# Reading a Nanobody Interface with a DUF3489 Protein

The target, from an alphaproteobacterial DUF3489 domain-containing protein: MATSPNTAPKSSASPGSKLGQIIRLLQRTKGATIDDLVDATGWQPHSVRGAISGQLKKRHGLDVTATNDETRGRVYRLPKKAKTGGAK

The starting nanobody: DVQLVESGGGLVQPGGSLRLSCAASGRTSIIGLVGWFRQAPGKEREFIGAINVDTGRTYYALSEKGRFTISRDNSKNTLYLQMNSLRPEDTAVYYCAASLSEDSLEEELFEYWGQGTLVTVSS

Co-folded model of the target and the binder:
Amino acid sequence: MATSPNTAPKSSASPGSKLGQIIRLLQRTKGATIDDLVDATGWQPHSVRGAISGQLKKRHGLDVTATNDETRGRVYRLPKKAKTGGAK
Amino acid sequence: DVQLVESGGGLVQPGGSLRLSCAASGRTSIIGLVGWFRQAPGKEREFIGAINVDTGRTYYALSEKGRFTISRDNSKNTLYLQMNSLRPEDTAVYYCAASLSEDSLEEELFEYWGQGTLVTVSS
Repeated sequence: MATSPNTAPKSSASPGSKLGQIIRLLQRTKGATIDDLVDATGWQPHSVRGAISGQLKKRHGLDVTATNDETRGRVYRLPKKAKTGGAK
Repeated sequence: DVQLVESGGGLVQPGGSLRLSCAASGRTSIIGLVGWFRQAPGKEREFIGAINVDTGRTYYALSEKGRFTISRDNSKNTLYLQMNSLRPEDTAVYYCAASLSEDSLEEELFEYWGQGTLVTVSS
């Protein structure tokens, strides 16, 4: 007789989790657009831009780069120095 | 938002097989990993496996021992969990979950979850 809660983990809306979401998306091989980051965080575009320039670049010193993609527009990335390949 | 809906659960006899489906909709372009978890009555939720949506690479928990296979539809909108040689201890609610990460399998990084589908294995 299973009576476990049917609720999966709570929505991840915490502020610390939002900055973490941005970092994780920027670290993906394909990077992220502002729209991607807005979609993930639920923040306004200007708040996402402020987090990149203020929190990531200025406060944490992260080297966020941007390139223009013909299809996606401006794409932001956190470059990785890490090894290529490693399974995980 | 990302919406995940599991289906395919039900009652199956020991030794049988069952294929679960997970349909993803909404902002799926932000998803890096989609995977399966389960929670048996009175137990902690456990990771079964996941797939990287861009590369197609699969990951399985060591406890799997090869009875479960993750695959996806050519359309890439649906993830499957093929379960073979089912046993009563596989009775659980099975969840589909998605993460923004492309390479981190920590449960806490899976931020999008379906409501689950019940699988009952009984004689």

The site on the target combines helical residues (Gln21, Arg24, Leu25, Gln27, Asp36, Asp39, Ala40) with loop residues (Pro15, Arg28, Thr29, Lys30, Lys80). Numbering is sequential along each chain, not by an antibody scheme. All structures and binding changes here are computed predictions, not measurements.

Each candidate makes substitutions in the template, the best nanobody so far. Residues belong to the nanobody unless marked as the target's.

## CDR1 and its neighbouring loops

Arg27 rests against target Asp39, Arg57 grazes the target's tail, and Glu102 contacts target Arg28 and Thr29. What is changing Arg27 to Lys, Arg57 to Phe and Glu102 to Gln likely to do to binding?

Result: Likely diminish it. No reliable pose emerges, and no single substitution can be blamed.

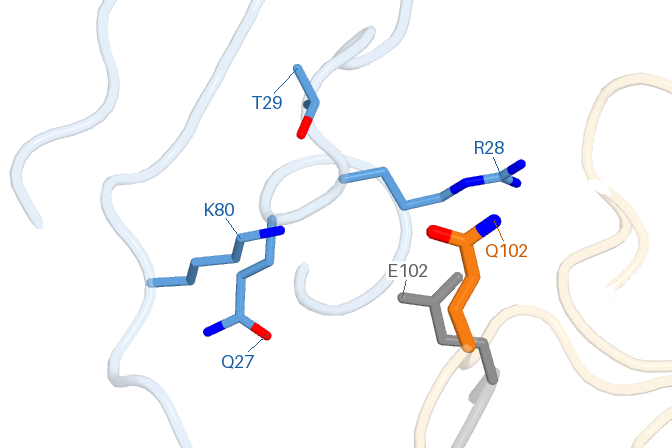
Glu102 to Gln near target Arg28, Thr29 and Lys80, with the old side chain gray, the new orange and target residues blue. Only one of the repeated predictions is pictured each time, with dashes for its possible hydrogen bonds; the text goes by what most predictions agree on, which may be fewer bonds.

Would you expect Arg27 to Tyr alone, at that contact with target Asp39, to destabilise the complex?

Result: No, it is likely much stabilised, and this becomes the template. In a shifted pose, Tyr27 lies against target Asp35, Asp36 and Asp39. Both it and Ser29 hydrogen-bond to target Asp36, though Asp54 loses its salt bridge to target Arg28. A ring with a hydroxyl seems to suit this acidic patch better than a flexible positive chain.

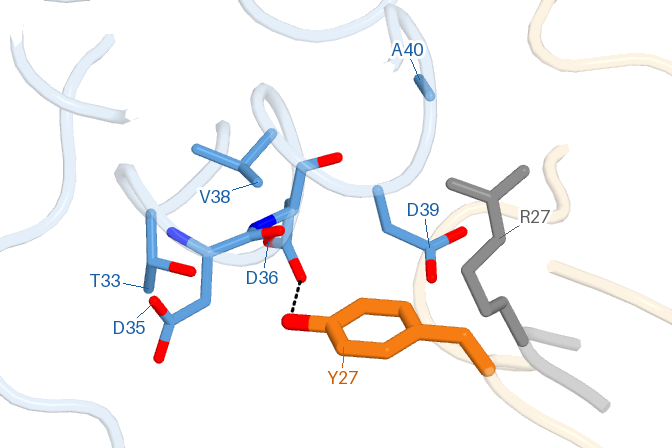
Arg27 to Tyr near target Asp35, Asp36 and Asp39.

Tyr27 covers that patch, while Glu102 reaches target Arg28, Thr29 and Lys80. Does Tyr27 to Gly with Glu102 to Leu enhance predicted affinity?

Result: No, it is greatly diminished. The pose is uncertain, and losing the ring, the carboxylate or both could be responsible.

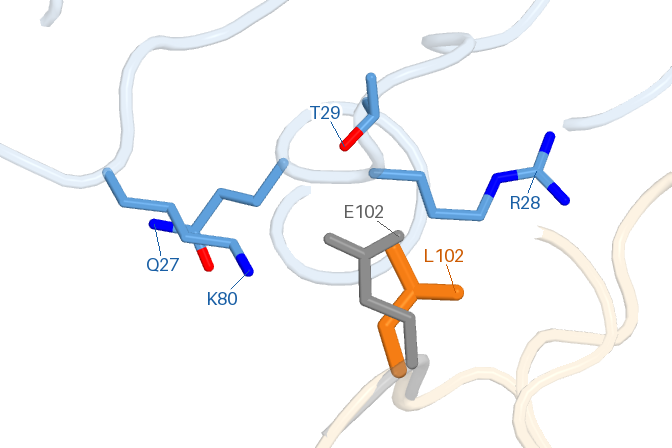
Glu102 to Leu, overlaid on the template's pose, near target Arg28, Thr29 and Lys80.

Ser29 hydrogen-bonds to target Asp36 and, through its backbone, to target Arg28 and Lys30. Glu106 has no lasting contact. Is Ser29 to His with Glu106 to Lys affinity-enhancing, affinity-reducing or neutral?

Result: Predicted to be affinity-enhancing, and both carry forward. The pose moves: His29 packs against and hydrogen-bonds to target Asp39, Asp54 regains target Arg28, and Tyr27 loses its hydrogen bonds to target Asp36. Although Lys106 makes no persistent contact, its share cannot be separated out.

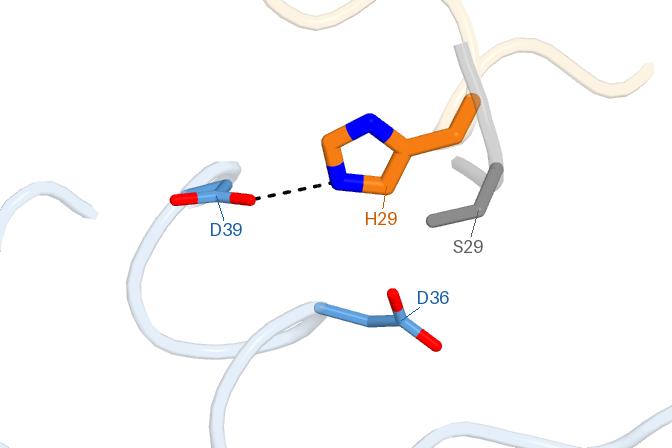
Ser29 to His near target Asp36 and Asp39.

Tyr27 and His29 now meet target Asp39, and the Ile31 backbone bonds to target Arg28. What are Tyr27 to Arg, His29 to Ser and Ile31 to Leu together likely to do to binding?

Result: Likely diminish it sharply. Arg27 forms a salt bridge with target Asp39 and Leu31 keeps the backbone bond, but Ser29 hardly reaches the target. Charge pairing apparently cannot make up for the lost ring contacts.

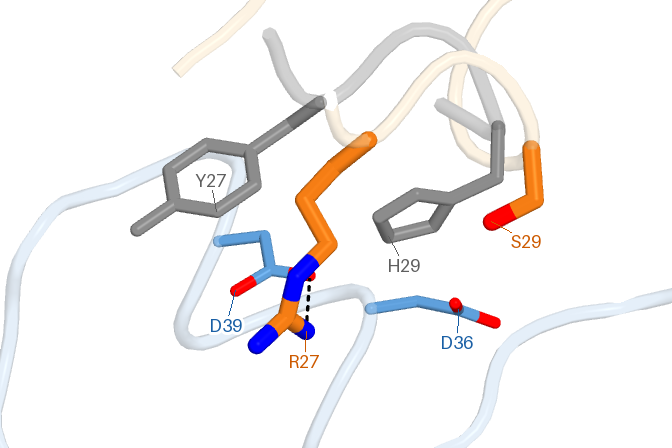
His29 to Ser and Tyr27 to Arg near target Asp36 and Asp39.

## Around the target's Arg28 loop

Ile31 bonds to target Arg28, Glu102 engages target Arg28, Thr29 and Lys80, and Ser104 has no regular partner. Would you expect Ile31 to Leu, Glu102 to Asp and Ser104 to Asp to destabilise the complex?

Result: No, it is likely stabilised, and all three join the template. After a pose shift, Asp102 holds target Arg28 and the target Thr29 backbone, Leu31 only brushes target Arg28, and Asp104 stays free. These sparser contacts do not explain the gain.

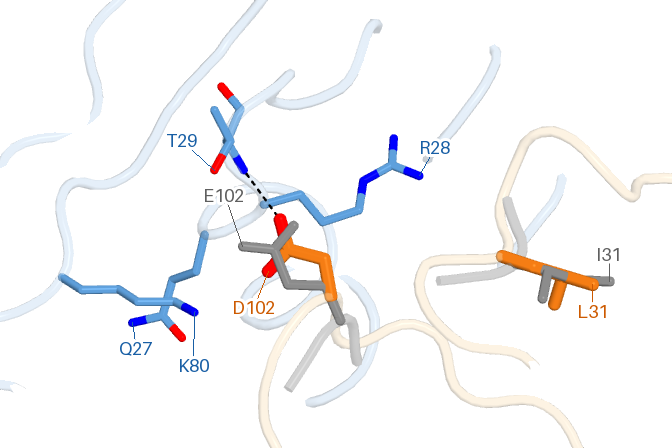
Glu102 to Asp and Ile31 to Leu near target Arg28, Thr29 and Lys80.

His29 bonds to target Asp39, Leu31 skims target Arg28, and Glu111 links to target Gln21 and Arg24. Does combining His29 to Asp, Leu31 to Gly and Glu111 to Asp enhance predicted affinity?

Result: No, it falls steeply, with no dependable pose. Charge repulsion at 29, a looser backbone at 31 and shorter reach at 111 are all possible causes.

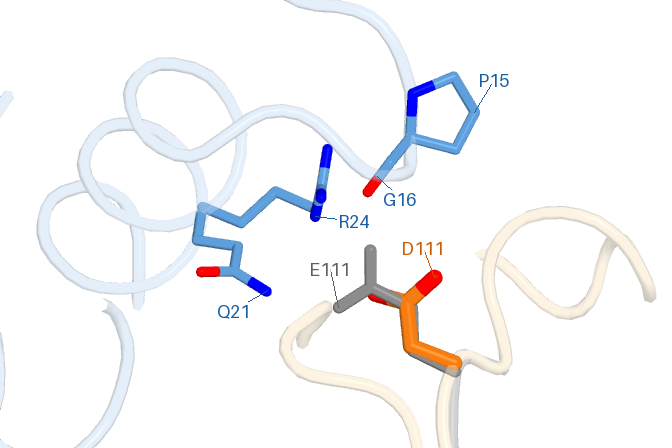
Glu111 to Asp, overlaid on the template's pose, near target Gln21 and Arg24.

How would you classify His29 to Ser alone, which replaces a partner of target Asp39: enhancing, reducing or neutral?

Result: Neutral in predicted affinity, so His29 stays. Ser29 bonds to target Arg28, Lys30 and Asp36, and Tyr27 recovers target Asp36. One hydrogen-bond network seems to compensate for the other.

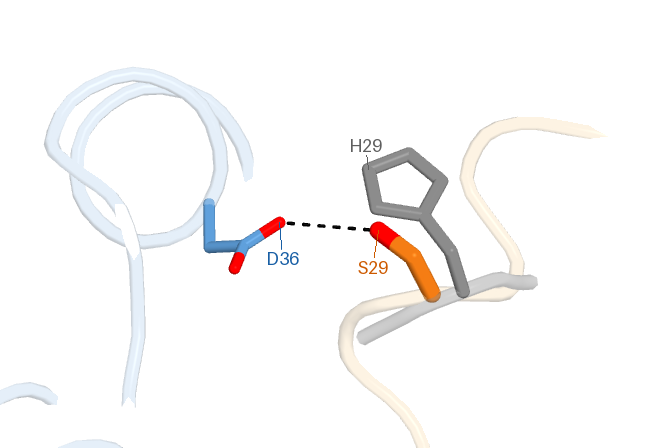
His29 to Ser near target Asp36, with the template overlaid on the new pose.

Ile30 nestles against target Asp36 and Ala40, its backbone bonded to target Arg28. What is Ile30 to Tyr likely to do to binding?

Result: Likely diminish it greatly. The candidate has no convincing pose, suggesting that the ring fits this hollow poorly.

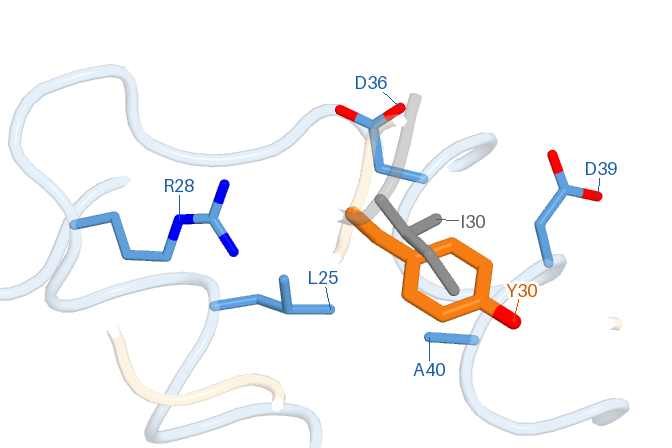
Ile30 to Tyr among target Leu25, Arg28, Asp36 and Ala40.

Asp54 forms a salt bridge with target Lys30, and Ser101 grazes target Arg24. Would you expect Asp54 to Glu with Ser101 to Tyr to destabilise the complex?

Result: Yes, it is likely severely destabilised. Either larger side chain might crowd the interface, but the pose is too uncertain to tell.

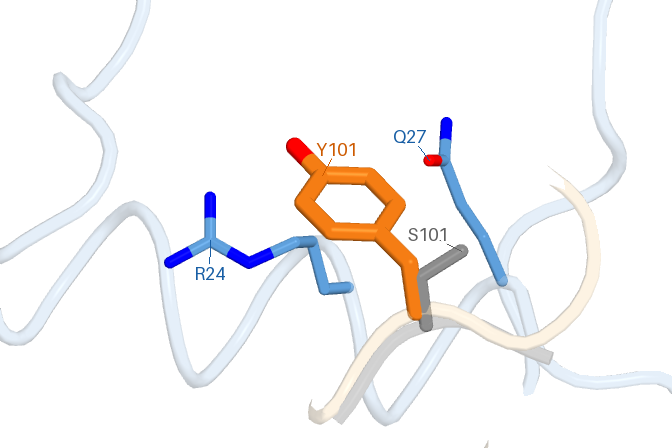
Ser101 to Tyr, overlaid on the template's pose, near target Arg24 and Gln27.

## CDR3 and the target's helices

Leu105 makes no sustained target contact. Does Leu105 to Ile enhance predicted affinity?

Result: No, it is comparable, and the template stands. Ile105 also lacks a partner, which probably explains the indifference.

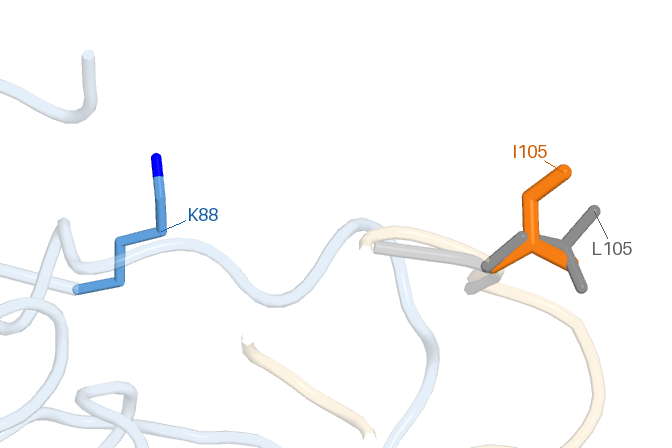
Leu105 to Ile, shown with target Lys88.

Ile30 sits against target Asp36 and Ala40, and Asp102 holds target Arg28 and Thr29. Is Ile30 to Leu with Asp102 to Ser enhancing, reducing or neutral?

Result: Predicted to be strongly affinity-reducing. In an altered pose, Leu30 additionally touches target Leu25 and Asp39, while Ser102 loses target Thr29 and scarcely meets target Arg28. The missing carboxylate is a plausible cause, though it is not isolated.

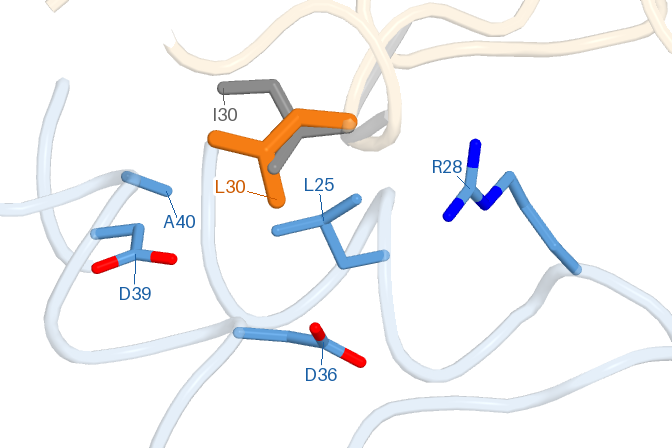
Ile30 to Leu near target Leu25, Asp36 and Ala40, with the template overlaid on the new pose.

Ser101 only brushes target Arg24. What is Ser101 to Asp likely to do to binding?

Result: Likely diminish it. Asp101 gains a salt bridge to target Arg24, and Ser99 and the Leu109 backbone gain hydrogen bonds to it, so the contacts leave the decline unexplained. Stripping water from the new charge may cost more than pairing repays.

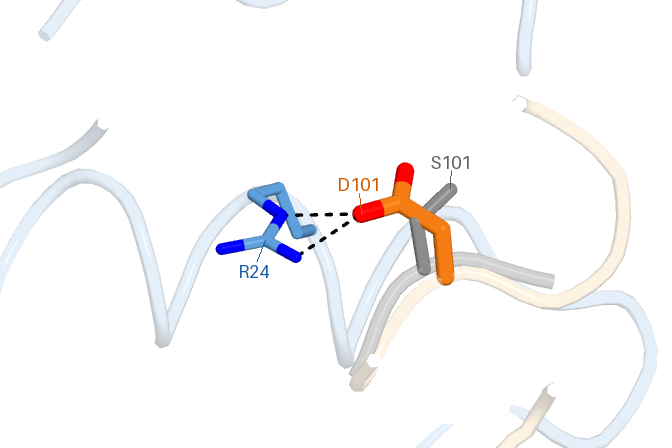
Ser101 to Asp beside target Arg24.

Tyr27 and His29 contact target Asp39, and Leu100 lies on target Gln21 and Leu25. Would you expect Tyr27 to Arg, His29 to Ser and Leu100 to Phe to destabilise the complex?

Result: Yes, likely by a wide margin, with no trustworthy pose. Since Ser29 alone is neutral, suspicion falls on the lost tyrosine and perhaps the bulkier Phe100.

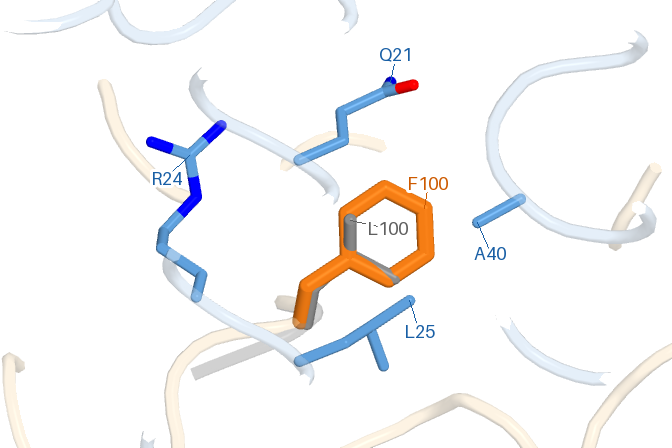
Leu100 to Phe, overlaid on the template's pose, near target Gln21 and Leu25.

Ile30 packs beside target Ala40, and Ser101 lightly touches target Arg24. Does Ile30 to Trp with Ser101 to Tyr enhance predicted affinity?

Result: No, it is much diminished, and the pose is unresolved. Crowding at 30 would agree with the Tyr30 candidate, although Tyr101 may contribute.

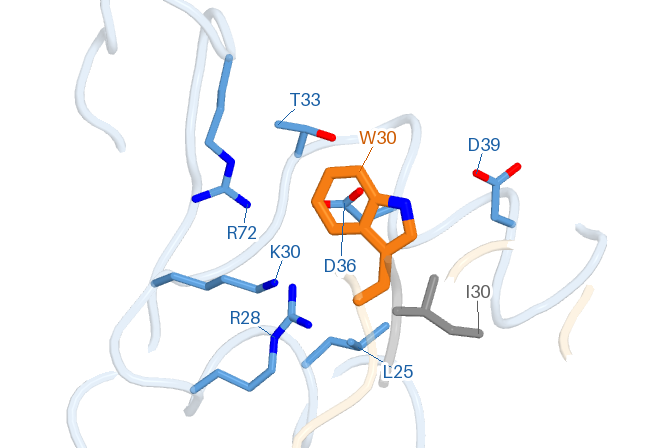
Ile30 to Trp, overlaid on the template's pose, near target Leu25, Arg28 and Asp36.

## The target's basic side chains

Asp102 lies against target Arg28 and bonds to the target Thr29 backbone. Is Asp102 to Tyr enhancing, reducing or neutral?

Result: Predicted to be strongly affinity-reducing. No clear pose forms, and this basic loop probably accommodates a compact acid better than a large neutral ring.

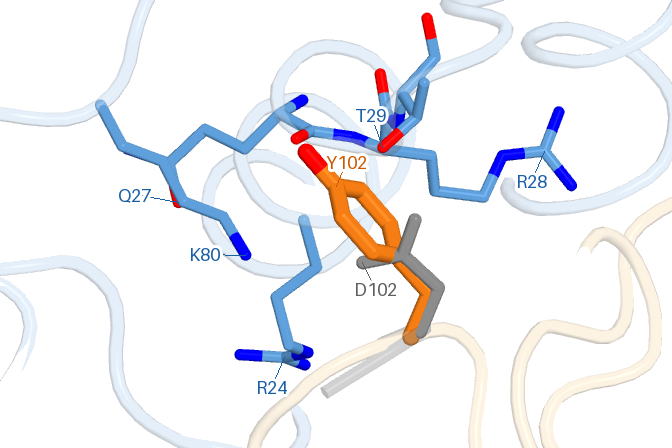
Asp102 to Tyr, overlaid on the template's pose, near target Arg28, Thr29 and Lys80.

Asp54, in CDR2, pairs with target Lys30. What is Asp54 to Trp likely to do to binding?

Result: Likely diminish it greatly. The pose shifts, and Trp54 still touches target Lys30 but cannot form a salt bridge. Packing alone appears insufficient here.

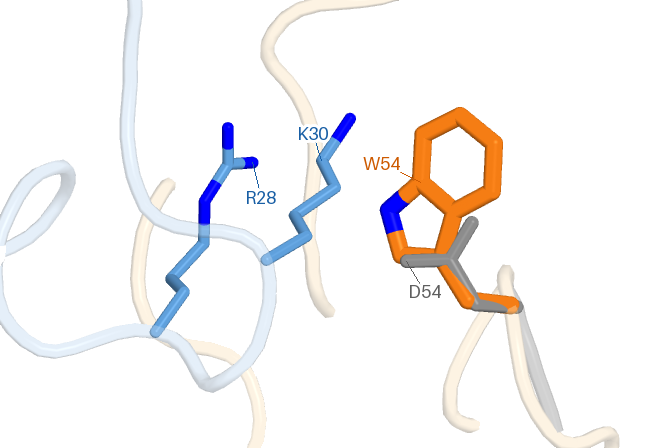
Asp54 to Trp near target Arg28 and Lys30, with the template overlaid on the new pose.

Glu111 hydrogen-bonds to target Gln21 and forms a salt bridge with target Arg24. Would you expect Glu111 to Ser to destabilise the complex?

Result: Yes, it is likely destabilised. Ser111 loses both partners, presumably lacking the necessary length and charge.

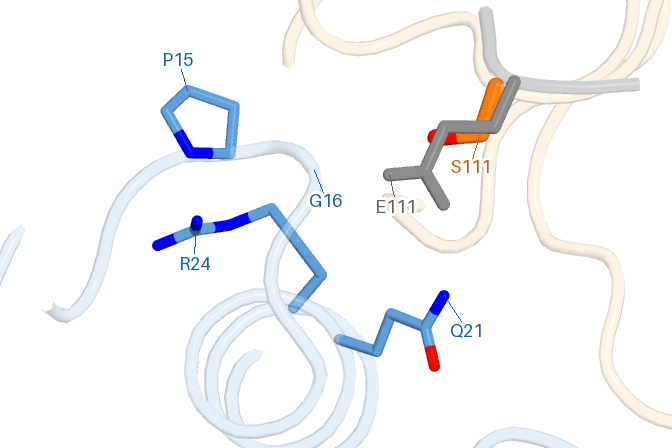
Glu111 to Ser near target Gln21 and Arg24.

## The whole interface

The best design overall: DVQLVESGGGLVQPGGSLRLSCAASGYTHILGLVGWFRQAPGKEREFIGAINVDTGRTYYALSEKGRFTISRDNSKNTLYLQMNSLRPEDTAVYYCAASLSDDDLKEELFEYWGQGTLVTVSS

It carries Arg27 to Tyr, Ser29 to His, Ile31 to Leu, Glu102 to Asp, Ser104 to Asp and Glu106 to Lys. Its interface is confidently modelled, and its predicted binding is far better than the starting nanobody's.

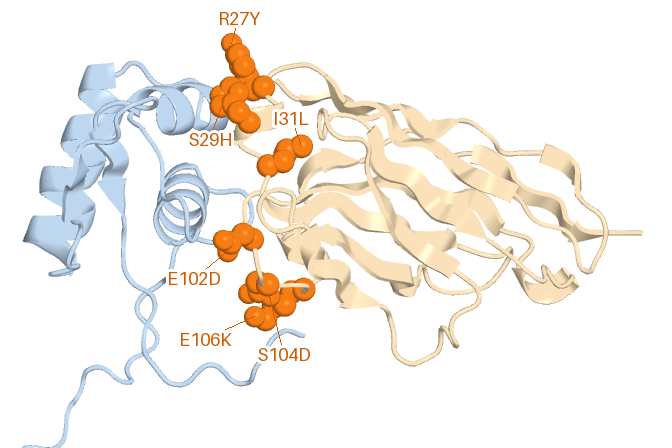
The final complex, target pale blue and nanobody pale orange, with side chains that differ from the start as orange spheres.

Against the target's acidic helix, the predictions favor tyrosine at 27, a hydrogen-bonding histidine or serine at 29, and compact, hydrophobic isoleucine at 30. Facing its basic residues, they favor acids: Asp54 at target Lys30, Asp102 at target Arg28 and Thr29, and Glu111 at target Arg24 and Gln21. Leu100, Glu108 and Leu109 add packing and Asp103 pairs with target Lys80, though none is tested alone.

The predictions argue against aromatic rings at 30, 54 and 102, arginine at 27, and trimming Glu111 to serine. They also favor keeping Ser101, where even a new salt bridge comes with weaker predicted binding.